Side-chain swaps in a minibinder against a bacterial histidine kinase

The starting design was an 80-residue helical minibinder that laid its first and third helices across the strands and adjoining loops of a bacterial histidine kinase. Every structure and every verdict on binding here was a prediction from a modelled interface, not a measurement.

Target sequence, possibly a single domain: MYEDRQGNIWFSSEGYGVYRYDGSSLRNYSTKQGLGVLAVQTIHQDREGRMWFGGGGGLYRLEGDTMKQVERNGPWR

Starting binder: SNEELYIKKLMVKTILRILKYYYKQYKKLGLDKDLVKEVKKFIKEIKKALKKGDEKMFEKVIKKFYKVMKKLLKVYRANQ

Modelled complex:
């Protein structure tokens, strides 16, 4: 679970990918959005405000409405 | 509208599944027993809202979900 600097709550649910919740809208990012990991273990917002998602299957970054795989063992920070 | 009601119902169903998941995890780990009781009570409230199908009840659930998730997040951070 993670709170970003805009107050959105990011959380994972087993088998469902990652959710973003701002208090009104619940957005899901799954395989349909390019998130190809088995389970999301780490959620982080970098200094530029980019969202990062890590798990056993790789590292992903949110770009617009899609998840892009950066590296299988890329930086976590 | 009927479309808005349907969308809110789907969101509330998703909220219910998410809260059941976190309820089980926090209970298993013995995290903050008072919060676990609060989440269990909220789950019962959500089931009642789904049974009645009332749009205003759904709206209250959606707003309360944010507050409950922030409490769960606070406990999660304290136990990392």
């Amino acid at each position: 679970m993670y709170e970003d600097r805009q107050g959105n709550i990011w959380f994972s649910s087993e088998g469902y990918g990652v959710y973003r919740y701002d208090g009104s809208s619940l957005r899901n990012y799954s395989t349909k959005q390019g998130l190809g990991v088995l389970a999301v273990q780490t959620i982080h917002q970098d200094r530029e405000g980019r969202m990062w998602f890590g798990g056993g299957g790789g590292l992903y970054r949110l770009e617009g409405d899609t998840m892009k795989q950066v590296e299988r063992n890329g930086p976590w920070r | 509208s009927n479309e808005e009601l349907y969308i809110k119902k789907l969101m509330v169903k998703t909220i219910l599944r998410i809260l059941k998941y976190y309820y089980k995890q926090y209970k298993k780990l013995g995290l903050d027993k008072d919060l676990v009781k609060e989440v269990k009570k909220f789950i019962k409230e959500i089931k009642k809202a789904l049974k009645k199908g009332d749009e205003k009840m759904f709206e209250k659930v959606i707003k309360k979900f944010y507050k409950v998730m922030k409490k769960l997040l606070k406990v999660y951070r304290a136990n990392q």

On helix 1, Met11, Thr14 and Ile18 covered a patch that included target Phe11, Tyr19, Tyr21 and Leu26, while binder Arg17 and Tyr22 supplied hydrogen bonds. On helix 3, Phe65, Tyr66 and Met69 lay over target Ile9, Phe11 and Tyr21. Farther along, binder Lys70 formed a salt bridge with target Glu3, and binder Leu72 and Leu73 met the start of the target chain. This design was the first baseline.

1. Phe65His, in binder helix 3, ranked lower than the baseline. The phenylalanine had rested against two target rings, Phe11 and Tyr21, and with histidine the model could not place the binder with confidence. Histidine keeps a flat ring but is smaller and more polar, which probably suited this hydrophobic spot poorly.

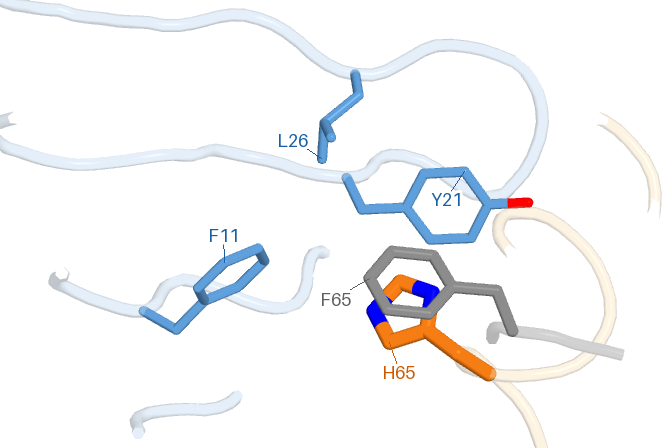
Phe65His beside target Phe11, Tyr21 and Leu26, with the old side chain in gray, the new one in orange and target residues in blue. In every panel, a dashed line is a polar contact in that particular model; the text follows the consensus of the predictions, so the two can differ.

2. Swapping Tyr21Leu and Tyr22Leu together in helix 1 made the design less likely to bind, by the model. Binder Tyr21 had only grazed target Ser12 and Glu14, whereas binder Tyr22 had leaned on target Met1 and Phe11 and hydrogen-bonded to the backbone of Ser12. No reliable complex emerged. Leucine's side chain cannot make that bond, so position 22 was the likelier culprit, although the trial did not separate the two.

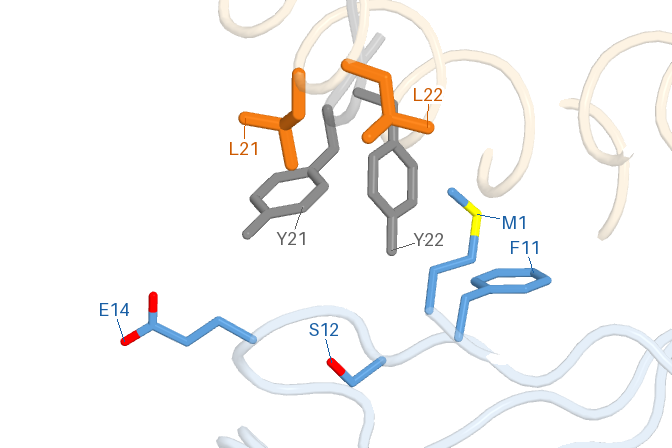
The binder's Tyr21Leu and Tyr22Leu swaps, with target Met1, Phe11, Ser12 and Glu14.

3. Met11Leu was predicted to be harmless, ranking about level with the baseline. This helix 1 methionine had touched target Tyr21, Ser25 and Leu26, and leucine kept only Leu26. Elsewhere, binder Ile62 picked up target Ser24 and binder Tyr76 reached target Met1, which may have offset the loss. The swap was not carried forward.

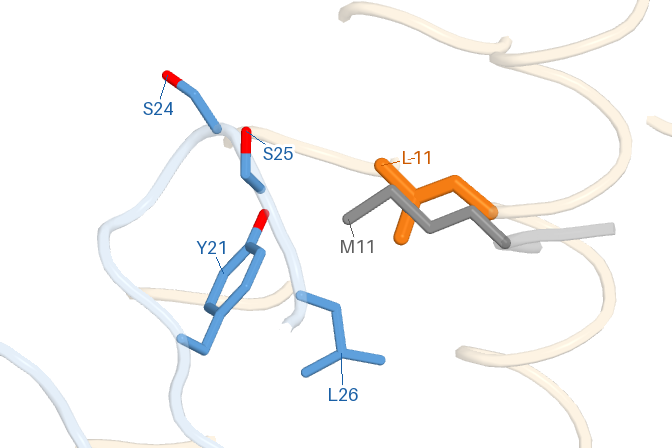
Met11Leu near target Tyr21, Ser24, Ser25 and Leu26.

4. With Arg17Tyr in helix 1, the design ranked lower. Arginine had lain against target Tyr16 and hydrogen-bonded to target Tyr19, but the variant's position on the target was uncertain. A rigid ring perhaps could not follow the path of a flexible chain with a polar tip.

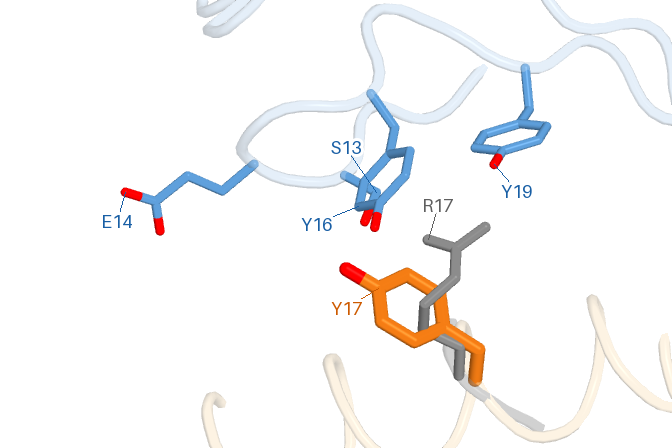
Arg17Tyr with target Ser13, Glu14, Tyr16 and Tyr19.

5. Met11Tyr was predicted to be harmful. Methionine had fitted beside target Tyr21, Ser25 and Leu26, where a loop returns to a strand, and the tyrosine variant gave no trustworthy arrangement to inspect. Since leucine had been tolerated, the bulk and stiffness of the ring were a likelier problem than the absence of methionine.

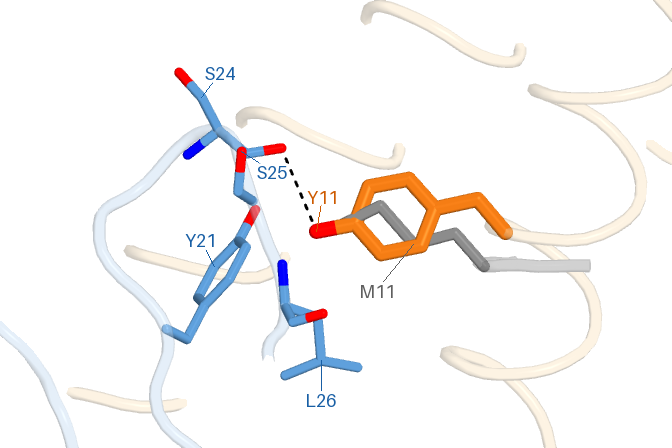
Met11Tyr alongside target Tyr21 and Ser24 through Leu26.

6. The pair Arg17Lys and Tyr66Ile, one on each contacting helix, ranked lower. Binder Tyr66 had hydrogen-bonded to the backbone of target Gly7 while nestling against target Ile9, Tyr21, Asp22 and Gly23. Isoleucine has neither the hydroxyl nor the broad ring, and lysine might not reproduce arginine's bond to target Tyr19. The model found no convincing placement, and either swap could have been responsible.

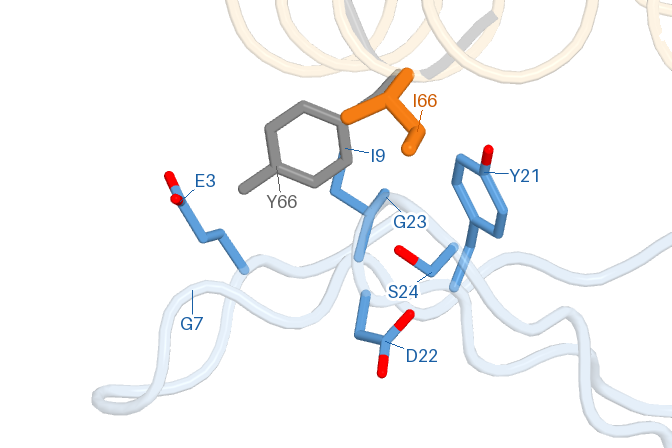
Tyr66Ile laid onto the earlier design's pose, among target residues including Gly7, Ile9, Tyr21, Asp22 and Gly23.

7. By the model, Phe65Met left the design less likely to bind. Methionine is hydrophobic, yet replacing the ring that had met target Phe11 and Tyr21 again left the complex ill defined. Taken with the histidine result, this suggested that the site preferred a side chain both aromatic and nonpolar.

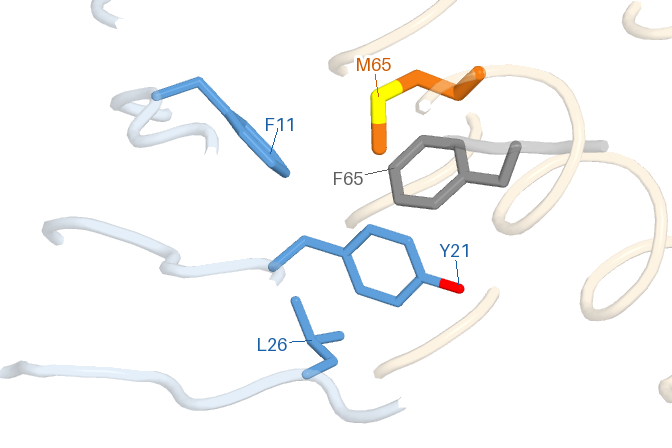
Phe65Met facing target Phe11, Tyr21 and Leu26.

8. Tyr66Phe ranked below the baseline. The swap removed only the hydroxyl, and with it the side chain's means of bonding to the backbone of target Gly7. Although a ring remained available for target Ile9 and Tyr21, the binder could not be positioned reliably. The hydroxyl therefore seemed to be an important anchor, which would also fit the isoleucine result.

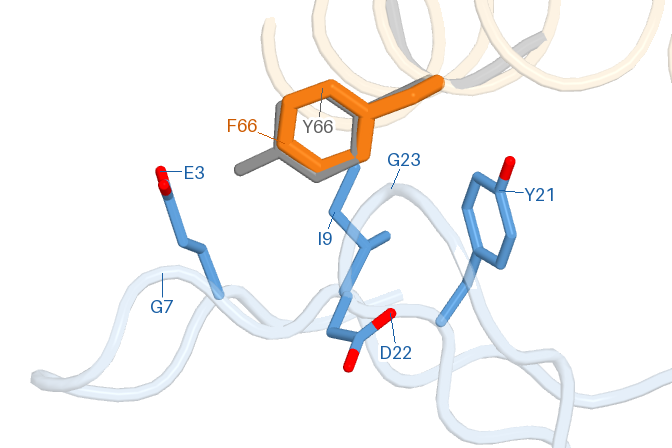
Tyr66Phe superimposed on the earlier design's pose, with target Glu3, Gly7, Ile9 and Tyr21 through Gly23.

9. Together, Arg17Met and Leu72His were predicted to be harmful. The first removed the polar group that had bonded to target Tyr19, and the second put a polar ring where a helix 3 leucine had touched target Met1. Both were plausible costs, but with simultaneous swaps and no dependable structure, the blame could not be divided.

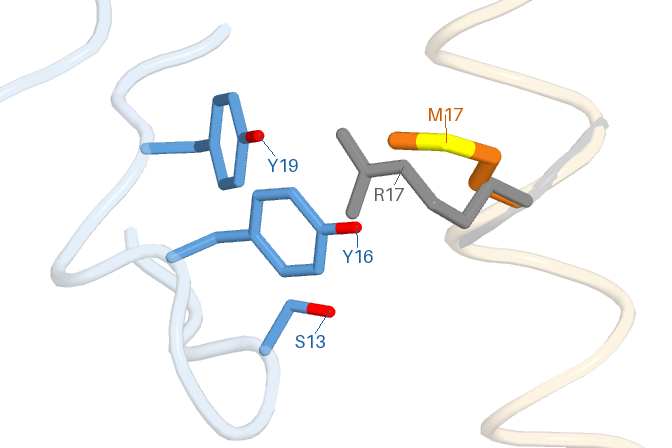
Arg17Met laid onto the earlier design's pose, next to target Ser13, Tyr16 and Tyr19.

10. Arg17Gln left the ranking essentially unchanged. Glutamine gave up the bond to target Tyr19 but stayed against target Tyr16 and hydrogen-bonded to it instead. A positive charge thus appeared dispensable here, and a flexible side chain with a suitably placed polar end may have been enough. The baseline kept its arginine.

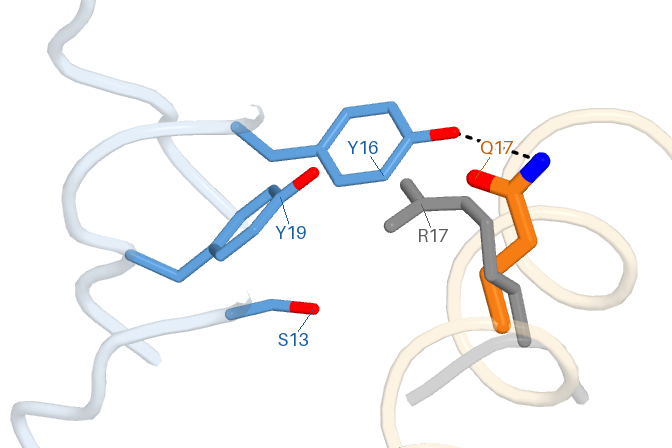
Arg17Gln with target Ser13, Tyr16 and Tyr19.

11. Tyr21Glu, in binder helix 1, ranked far higher. Where tyrosine had merely brushed the target, glutamate settled against target Ser13 and Glu14, hydrogen-bonding to Ser13 and to the backbone of Glu14. Binder Tyr76 also gained a contact with target Met1. A carboxylate is a good acceptor for hydroxyl and backbone amide groups, and those bonds apparently outweighed any repulsion from the nearby negative charge of target Glu14. This design became the baseline.

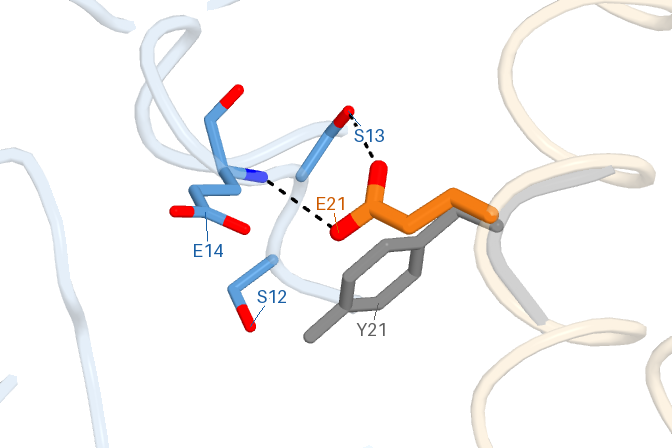
The binder's Tyr21Glu swap beside target Ser12, Ser13 and Glu14.

12. Leu73Ala made the design less likely to bind than the new baseline, by the model. From helix 3, leucine had spanned target Met1, Tyr2 and Glu3, whereas alanine reached only Met1. Binder Met69 gained a contact with that same methionine, but this seemingly did not make up for leaving the target's first strand less covered.

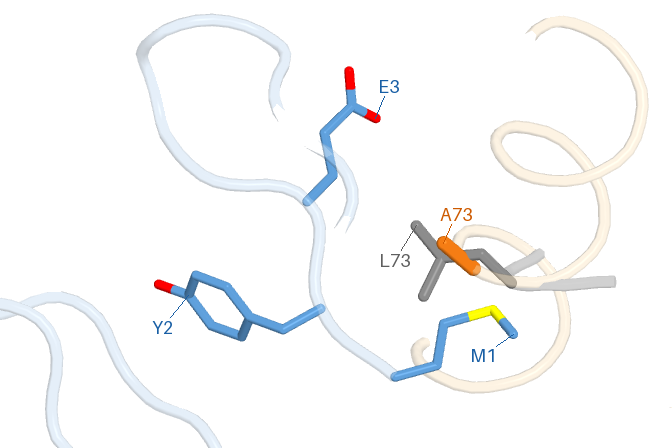
Leu73Ala with target Met1, Tyr2 and Glu3.

13. Combining Met69Tyr and Tyr76Leu in helix 3 gave a design that ranked far lower. Binder Met69 had sat on target Phe11 and binder Tyr76 on target Met1, and the variant had no well-defined position. A tyrosine may have crowded target Phe11, already surrounded by binder Ile18, Tyr22 and Phe65, but neither swap was tested alone.

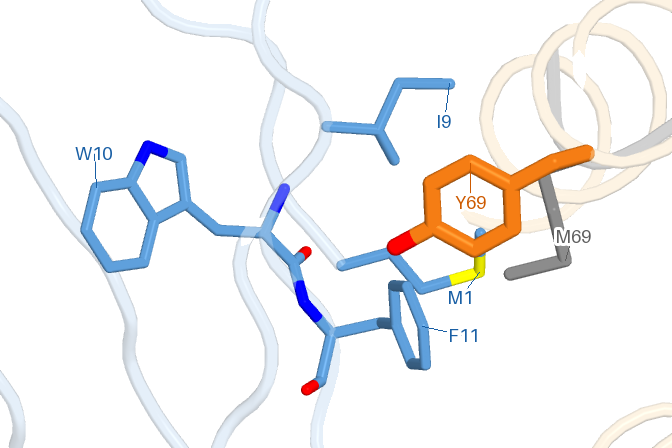
Met69Tyr overlaid on the earlier design's pose, with target Met1, Ile9, Trp10 and Phe11.

14. Phe65Met with Leu72Val was predicted to be very harmful. The pair removed the ring lying against target Phe11 and Tyr21 and shortened a side chain that had touched target Met1, and the model offered no credible complex. Phe65Met alone had already hurt the starting design, so it probably contributed here. The valine's share remained unknown.

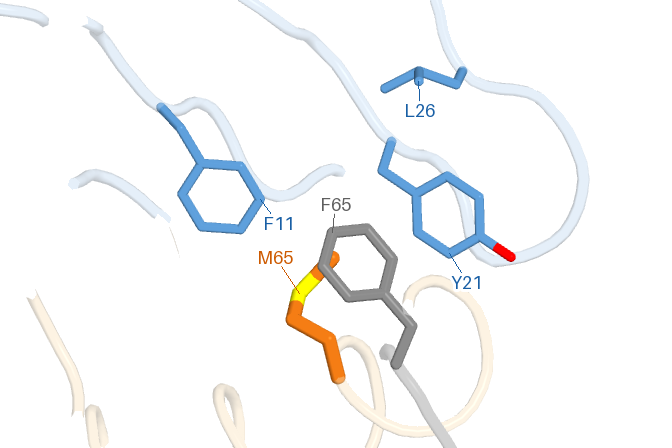
Phe65Met near target Phe11, Tyr21 and Leu26.

15. Met11Gln and Thr14Glu, a turn apart on helix 1, made the design more likely to bind, by the model. Binder Gln11 traded methionine's packing against target Tyr21 and Leu26 for hydrogen bonds to the backbone of target Ser24 and Leu26, while still touching Ser25. Binder Glu14 kept threonine's contacts with target Tyr19 and Leu26 and added a hydrogen bond to Tyr19. Binder Ile18 also reached target Leu26, and binder Ile62 reached target Ser24. The new bonds plausibly explained the gain, though the credit belonged to the pair. Both swaps joined the baseline.

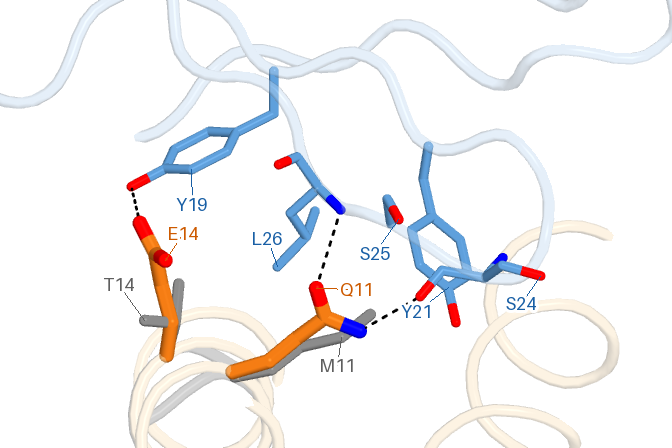
Met11Gln and Thr14Glu with target Tyr19, Tyr21, Ser24, Ser25 and Leu26.

16. Leu73Val ranked about the same as that baseline. Valine held on to target Met1 and Tyr2 and exchanged Glu3 for Ile9. Elsewhere, binder Met69 gained target Met1, while binder Gln11 lost its bond to the backbone of target Leu26. Unlike alanine, valine seemed large enough to cover this patch, but it offered no predicted advantage and was not kept.

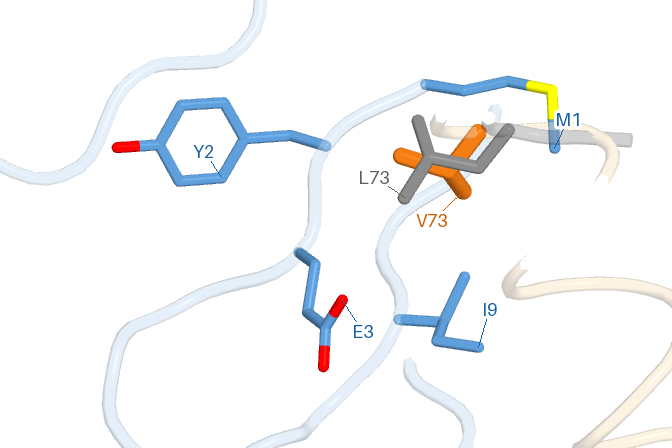
Leu73Val beside target Met1, Tyr2, Glu3 and Ile9.

The best design overall came from trial 15 and carried Met11Gln, Thr14Glu and Tyr21Glu. It ranked far higher than the start, and its interface was modelled with confidence.

Final binder: SNEELYIKKLQVKEILRILKEYYKQYKKLGLDKDLVKEVKKFIKEIKKALKKGDEKMFEKVIKKFYKVMKKLLKVYRANQ

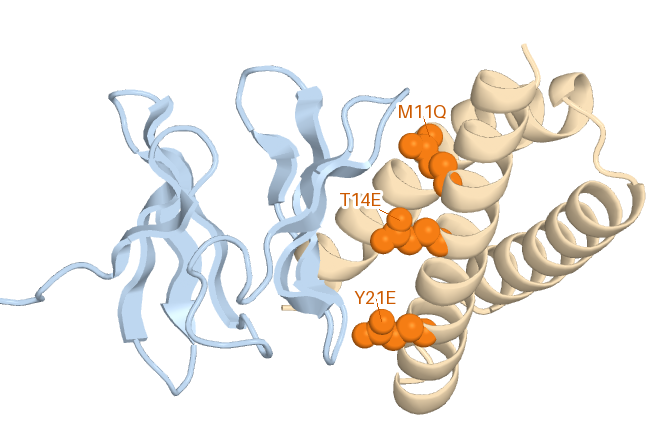
The whole final complex, with the target in pale blue, the binder in pale orange and the side chains that differ from the start as orange spheres.

Against this target, the predictions favored a hydrophobic center bordered by hydrogen bonds, many of them to the target's backbone. In the center, binder Ile18, Tyr22, Phe65 and Met69 gathered around target Phe11, with a nonpolar aromatic ring preferred at 65. Binder position 66 called for tyrosine, whose hydroxyl could reach target Gly7, and position 73 for an aliphatic side chain such as leucine or valine. The salt bridge from binder Lys70 to target Glu3 persisted, though its worth was never tested.

Along helix 1, the predictions favored polar side chains long enough to reach a partner: above all glutamate at 21, facing target Ser13 and the backbone of target Glu14, and then glutamine at 11 together with glutamate at 14. Arginine and glutamine served about equally at 17. The model disfavored tyrosine at binder positions 11 and 17, histidine or methionine at 65, loss of the hydroxyl at 66, and trimming 73 to alanine. Replacing binder Tyr22, Met69, Leu72 or Tyr76 also looked risky, although that evidence came only from paired swaps.